Designing a Minibinder Against a Four-Helix Bundle Protein

The target is a four-helix bundle protein with this sequence: MAYQDLAERLEDFAAEIIKLYAVMPKSYAGQYLAQQLIRSACSSALNYGEALGAGTKKDRINKLRISLKELRESLRNLNIQKKADLINMSDCERLVKENDELIRIVVTLIKNSDGE

The starting design is a 75-residue minibinder: MPSEMDRRVAEVVKAEFAAVGLDVREDDMAMARADDTYYLQFTVRRPDGSTYSPGVSVVVDADGEPRLRSPPRVR

All structures and binding outcomes here come from computation, not measurement.

The binder lays two strands against the target's helices. On the first, Ala30, Ala32 and Ala34 cover the target's Ile105, Thr108, Leu109, Asn112 and Ser113. On the second, Tyr39 rests against the target's Asp5, Leu6 and Ile105, while Gln41 and Thr43 meet its Arg60. A binder loop carrying Arg69 reaches the target's N-terminal segment. Each step applies substitutions to the parent sequence, meaning the best design so far, and is judged against it.

Step 1. The substitutions are D28L, A30I and D35L. Asp28 forms a salt bridge with target Arg60, Ala30 lies against target Leu109, Asn112 and Ser113, and Asp35 sits near the similarly charged target Glu101. Introducing them is predicted to lower binding. No reliable bound arrangement emerges, so the cause is unclear, and the parent stays.

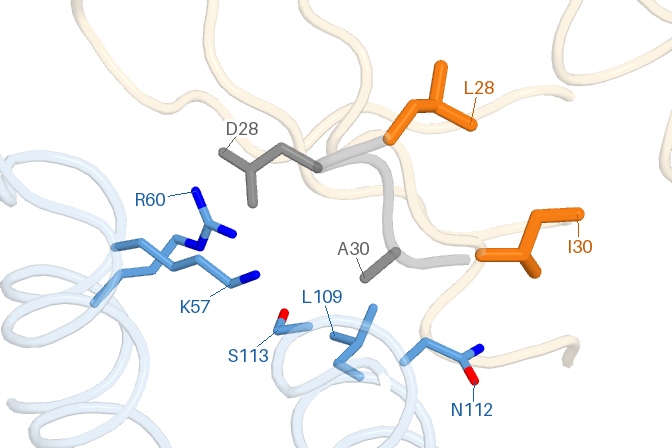
A30I and D28L, overlaid on the parent's pose near target Lys57, Arg60, Leu109 and Asn112, with old side chains gray, new ones orange and target residues blue. Here and below, any dashes link polar atoms that lie close in one sampled model; only those that persist from model to model count as bonds in the text.

Step 2. Next come M29S, A30Y, M31N and S53F. Ala30 faces the target's helix, Met31 hydrogen-bonds through its backbone to target Asn112, Ser53 grazes target Leu52, and Met29 has no lasting contact. With these in place, the binder is expected to underperform the parent. Its placement is uncertain, though an aromatic ring may be too large for the space Ala30 occupies.

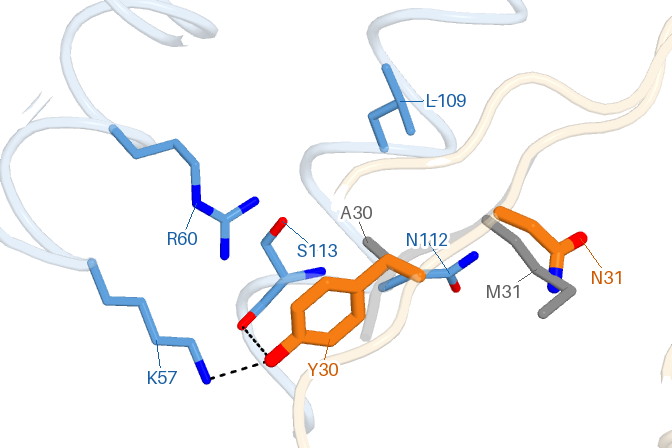
A30Y and M31N near target Arg60, Leu109, Asn112 and Ser113.

Step 3. This step combines D35E, F42I, S57K and R69Y. Asp35 neighbors target Glu101, Phe42 brushes target Arg60, Ser57 brushes target Gln4 and Asp5, and Arg69 leans on target Tyr3 and Gln4. For this set, the model expects binding to fall. It finds no convincing complex. Glutamate keeps the unfavorable charge at position 35, but that cannot explain a decline by itself.

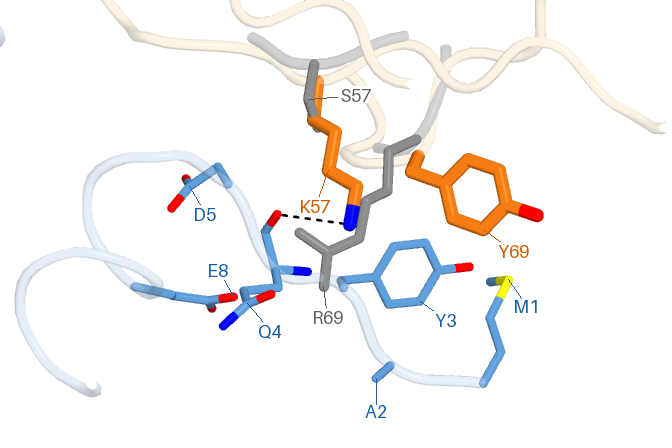
S57K and R69Y beside target residues Met1 through Asp5 and Glu8.

Step 4. Y39L and R69L replace Tyr39, which covers target Asp5, Leu6 and Ile105 and hydrogen-bonds to target Arg9, and Arg69, which meets target Tyr3 and Gln4. Introducing the pair should lower binding, according to the prediction. The binder has no well-defined position. Leucine offers neither tyrosine's broad ring nor its hydroxyl, a plausible cost.

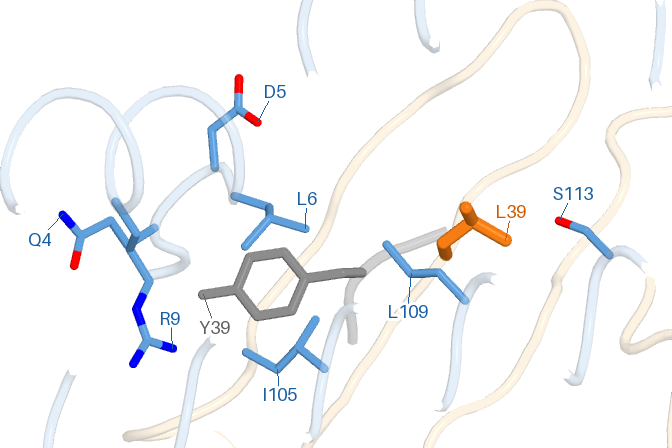
Y39L among target Asp5, Leu6, Arg9 and Ile105.

Step 5. The substitutions are D35R, Q41I, D61S and D63A. Asp35 is close to target Glu101, Gln41 rests on target Arg60, and Asp61 and Asp63 make no steady contact. With these in place, the binder is predicted to outperform the parent by a wide margin, and it becomes the new parent. Ile41 nestles against target Ala51, Leu52 and Arg60. Arg35 only grazes target Glu101, which Ala34 now contacts, and Thr43 loses its hydrogen bond to target Arg60. Added hydrophobic contact and relief of charge repulsion probably both help, though neither is tested alone.

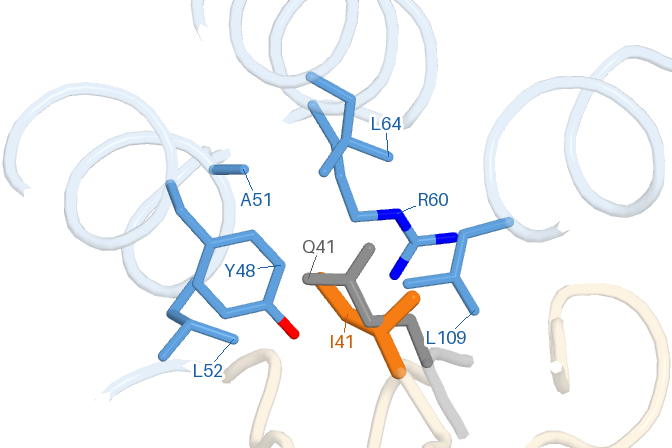
Q41I with target Tyr48, Ala51, Leu52 and Arg60.

Step 6. Y39L is now paired with S57P. Tyr39 spans target Leu6 and Ile105, and in this parent Ser57 hydrogen-bonds to target Asp5. For this pair, the model expects binding to fall sharply. No dependable complex forms. Besides the loss of the ring, proline lacks a backbone NH and may distort its strand.

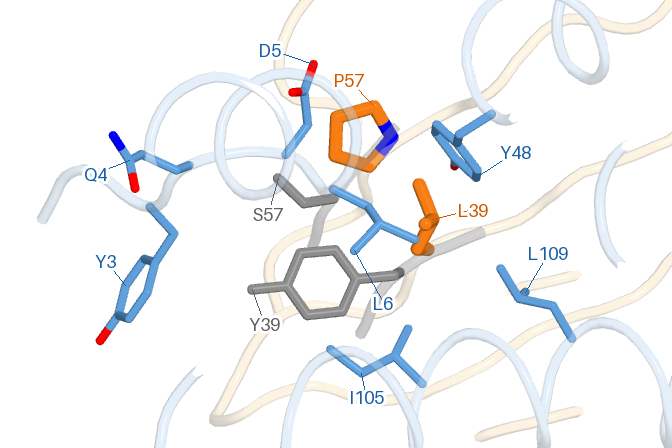
Y39L and S57P near target Gln4, Asp5, Leu6 and Ile105.

Step 7. Here the changes are A30G, M31E, R35H and S53V. Ala30 contacts target Asn112 and Ser113, Met31 bonds to that asparagine, Arg35 grazes target Glu101, and Ser53 grazes target Leu52 and Arg60. Introducing these is predicted to lower binding greatly. Glu31 keeps the backbone bond, His35 hydrogen-bonds to target Glu101, and Val53 settles against target Leu52 and Arg60, but Gly30 scarcely reaches the helix. Glycine's lost packing and added flexibility may outweigh the new contacts.

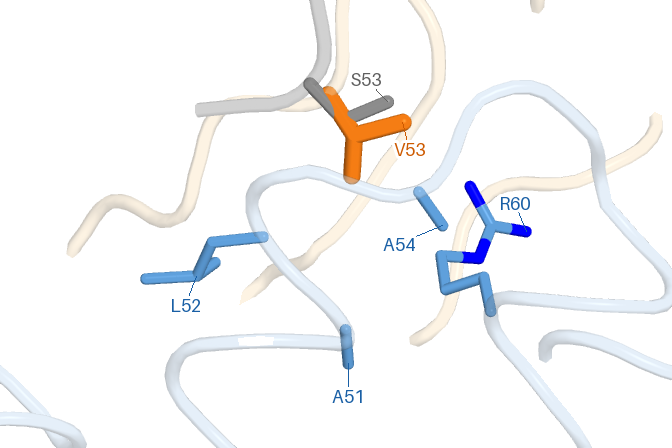
S53V near target Ala51, Leu52, Ala54 and Arg60.

Step 8. A30M, S57Q and R69E alter Ala30, against target Asn112 and Ser113; Ser57, bonded to target Asp5; and Arg69, which contacts target Tyr3 and hydrogen-bonds to its backbone. With these in place, the binder is expected to underperform the parent. Met30 extends to target Arg60 and Leu64, and Gln57 bonds to the backbone of target Gln4 and Asp5. However, Glu69 only skims target Met1, while Ala34 and Tyr39 give up contacts with target Glu101 and Asp5, respectively. The longer side chains may shift the binder, and Glu69 puts negative charge toward an already acidic region.

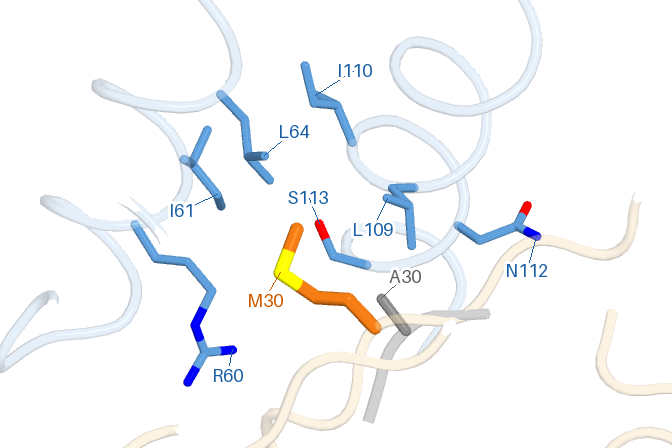
A30M with target Arg60, Leu64, Leu109 and Ser113.

Step 9. A30V and S57A revisit Ala30, on target Asn112 and Ser113, and Ser57, hydrogen-bonded to target Asp5. For this pair, the model expects binding to rise, and both substitutions carry forward. Val30 keeps alanine's partners, and Ala57 makes a backbone-to-backbone hydrogen bond with target Gln4. Ile41 trades target Ala51 for Tyr48, and Asp28 loses its salt bridge to target Arg60. Valine suits a strand, and a small residue at 57 may let the two backbones approach.

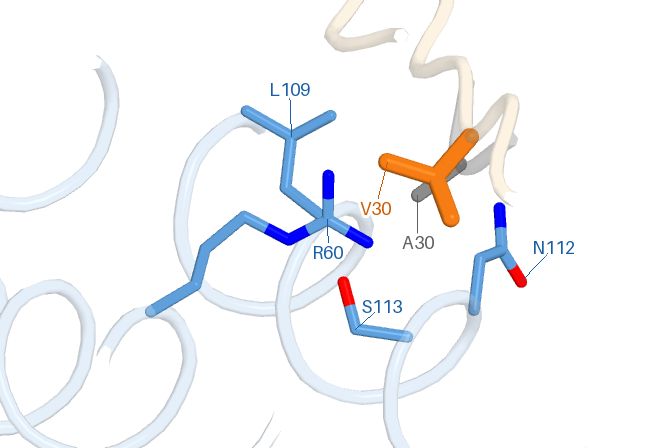
A30V with target Leu109, Asn112 and Ser113.

Step 10. The substitutions are M31K, A32M, A34L and R35E. Met31 bonds to target Asn112, Ala32 lies on target Ile105, Thr108 and Leu109, and Ala34 lies on target Glu101 and Ile105. In this parent, Arg35 forms a salt bridge with target Glu101, despite the nearby positive charge of target Arg9. Introducing these is predicted to lower binding steeply. The model cannot place the binder with confidence. Bulkier residues probably push the strand off the helix, and Glu35 would turn attraction into repulsion.

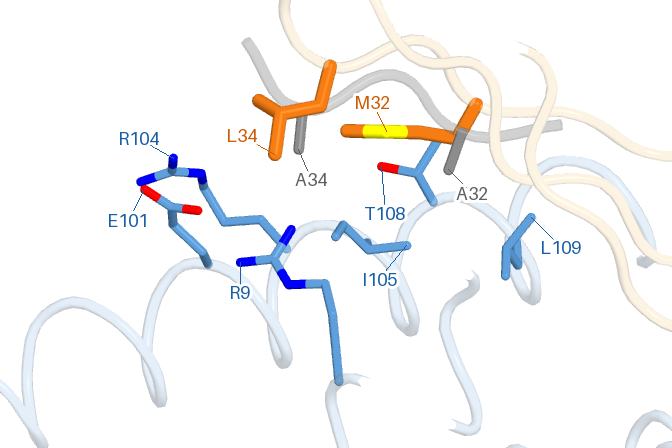
A32M and A34L facing target Glu101, Ile105, Thr108 and Leu109.

Step 11. This step tries D28R, F42Y and A57V. Asp28 has a backbone hydrogen bond to target Arg60, Phe42 brushes the same residue, and Ala57 pairs with the backbone of target Gln4. With these in place, the binder is predicted to underperform the parent. Arg28 merely skims target Lys57, Arg60 and their neighbors, Tyr42 makes no lasting contact, and Val57 rests on target Asp5. Losing the backbone bonds and bringing arginine toward a positive patch may both cost something.

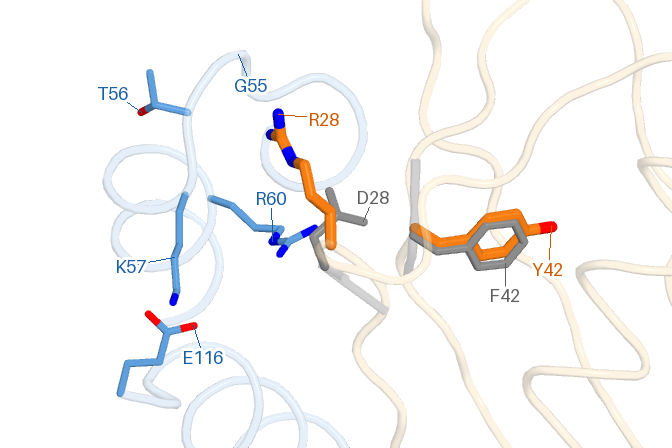
D28R and F42Y near target Gly55, Thr56, Lys57 and Arg60.

Step 12. F17Y, V56L and S70G change Phe17, a helix residue with no steady target contact; Val56, which grazes target Gln4 and Asp5; and Ser70, which rests on target Gln4. For this set, the model expects binding to rise, making it the new parent. Tyr17 stays off the interface, and Leu56 and Gly70 touch the target only lightly. The contacts do not explain the gain.

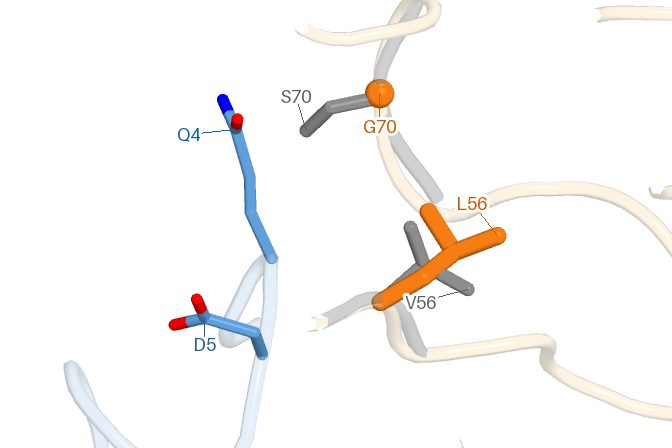
V56L and S70G near target Gln4 and Asp5.

Step 13. E4A and D6E alter two residues in the binder's first helix, neither in steady contact with the target. Introducing them is predicted to leave binding about the same, so the parent is kept. The new residues also stay clear of the target, which fits the neutral result.

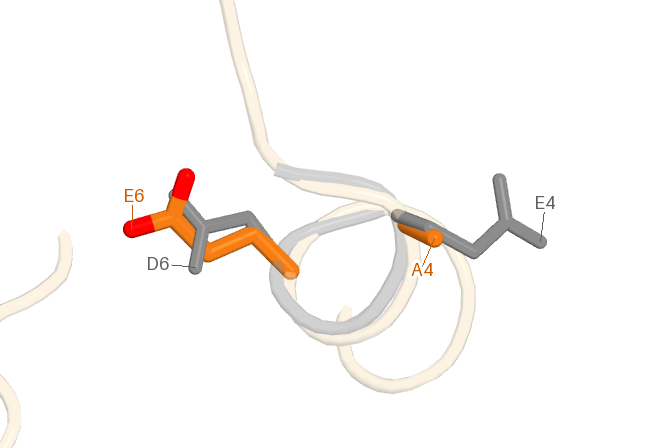
E4A and D6E, with no target residue close enough to draw.

Step 14. The substitutions are V30M, A32L, A57K and R69Y. Val30 and Ala32 lie along the target helix from Ile105 to Ser113, Ala57 bonds to target Gln4, and Arg69 contacts target Ala2 and Tyr3. With these in place, the binder is expected to underperform the parent badly. No trustworthy arrangement emerges. Crowding at the closely fitted positions 30, 32 and 57 is a likely cause.

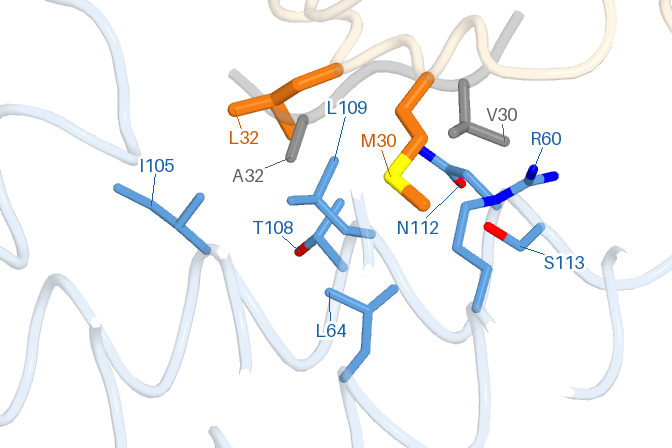
V30M and A32L facing target Ile105, Thr108, Leu109 and Asn112.

Step 15. V30I, R35E and L56F replace Val30, on target Asn112 and Ser113; Arg35, paired with target Glu101; and Leu56, grazing target Gln4 and Asp5. For this set, the model expects binding to fall. Ile30 shifts to target Leu109 and Ser113, Phe56 leans on target Gln4, and Glu35 sits beside target Glu101. Exchanging a salt bridge for repulsion is the simplest explanation, although isoleucine's extra bulk may contribute.

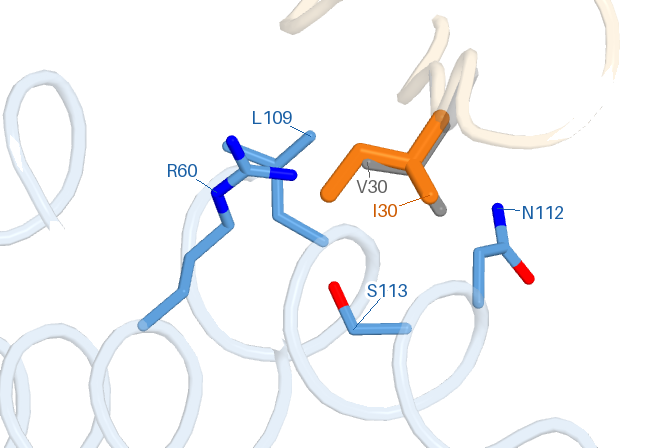
V30I with target Leu109, Asn112 and Ser113.

Step 16. Y39L is combined with A57I. Tyr39 still covers target Asp5, Leu6 and Ile105 and bonds to target Arg9, while Ala57 pairs with target Gln4. Introducing these is predicted to lower binding severely. The binder's position is unresolved. Every variant carrying Leu39 has fared worse, which suggests the tyrosine matters, though it never changes alone, and Ile57 may also obstruct the backbone pairing.

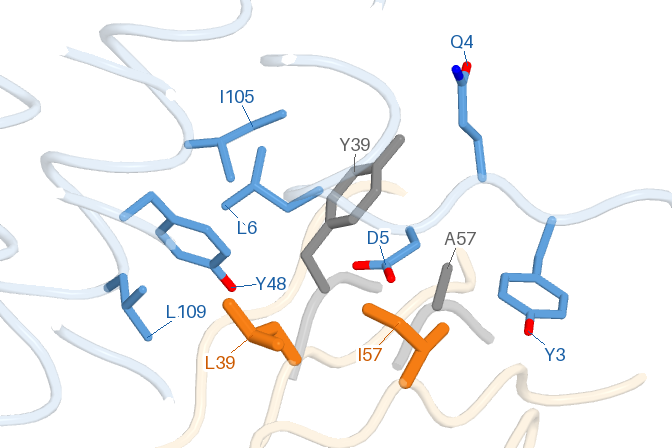
Y39L and A57I near target Gln4, Asp5, Leu6 and Ile105.

Step 17. The substitutions are D6E, F42I, S53V and E65R. Ser53 grazes target Leu52, while Asp6, Phe42 and Glu65 have no steady contact in this parent. With these in place, the binder is predicted to outperform the parent, and all are kept. Val53 lightly touches target Leu52 and Arg60, and the others remain off the interface, so the contacts explain little. F42I and S53V each appeared earlier in a poorer variant, a reminder that a group's result is no verdict on each member.

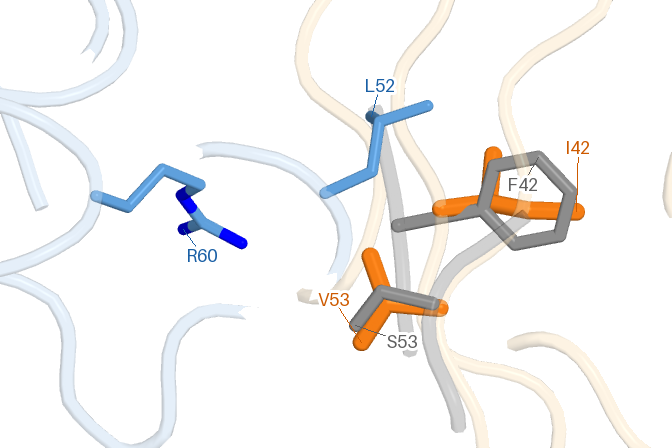
S53V and F42I near target Leu52 and Arg60.

The best design overall comes from step 17 and keeps the substitutions of steps 5, 9 and 12. It has a confidently modelled interface and is predicted to bind far better than the start. Its sequence is: MPSEMERRVAEVVKAEYAAVGLDVREDDMVMARARDTYYLIITVRRPDGSTYVPGLAVVVSAAGRPRLRGPPRVR

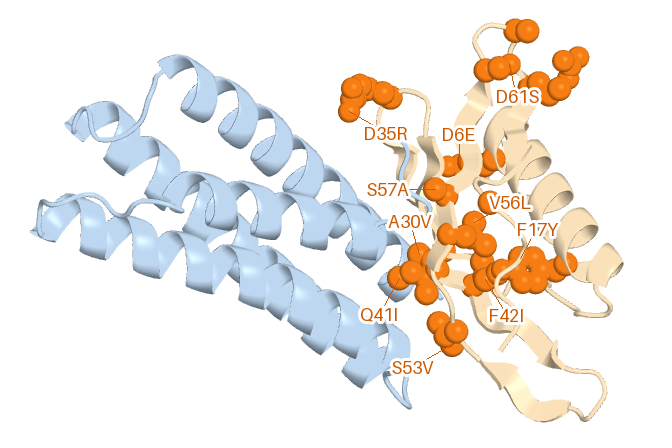
The final complex, with the target pale blue, the binder pale orange and side chains that differ from the start as orange spheres.

The predictions favor a strand lying close along the target helix from Glu101 to Ser113, with valine at binder position 30, alanines at 32 and 34, and the backbone of 31 bonded to target Asn112. They favor arginine at 35 to meet target Glu101, tyrosine at 39 to cover target Leu6 and Ile105 and bond to Arg9, and a hydrophobic isoleucine at 41 against target Tyr48, Leu52 and Arg60. At the target's N-terminus, they favor a small alanine at 57, whose backbone pairs with target Gln4. In the final model, binder Arg69 rests on target Ala2, and binder Arg73 forms salt bridges with target Asp5 and Glu8.

The predictions disfavor glycine or anything larger than valine at binder position 30, bulk at 32, 34 or 57, proline at 57, negative charge at 35, and replacement of Tyr39 or Arg69. Because substitutions were always made in groups, these preferences are inferred from patterns across the steps.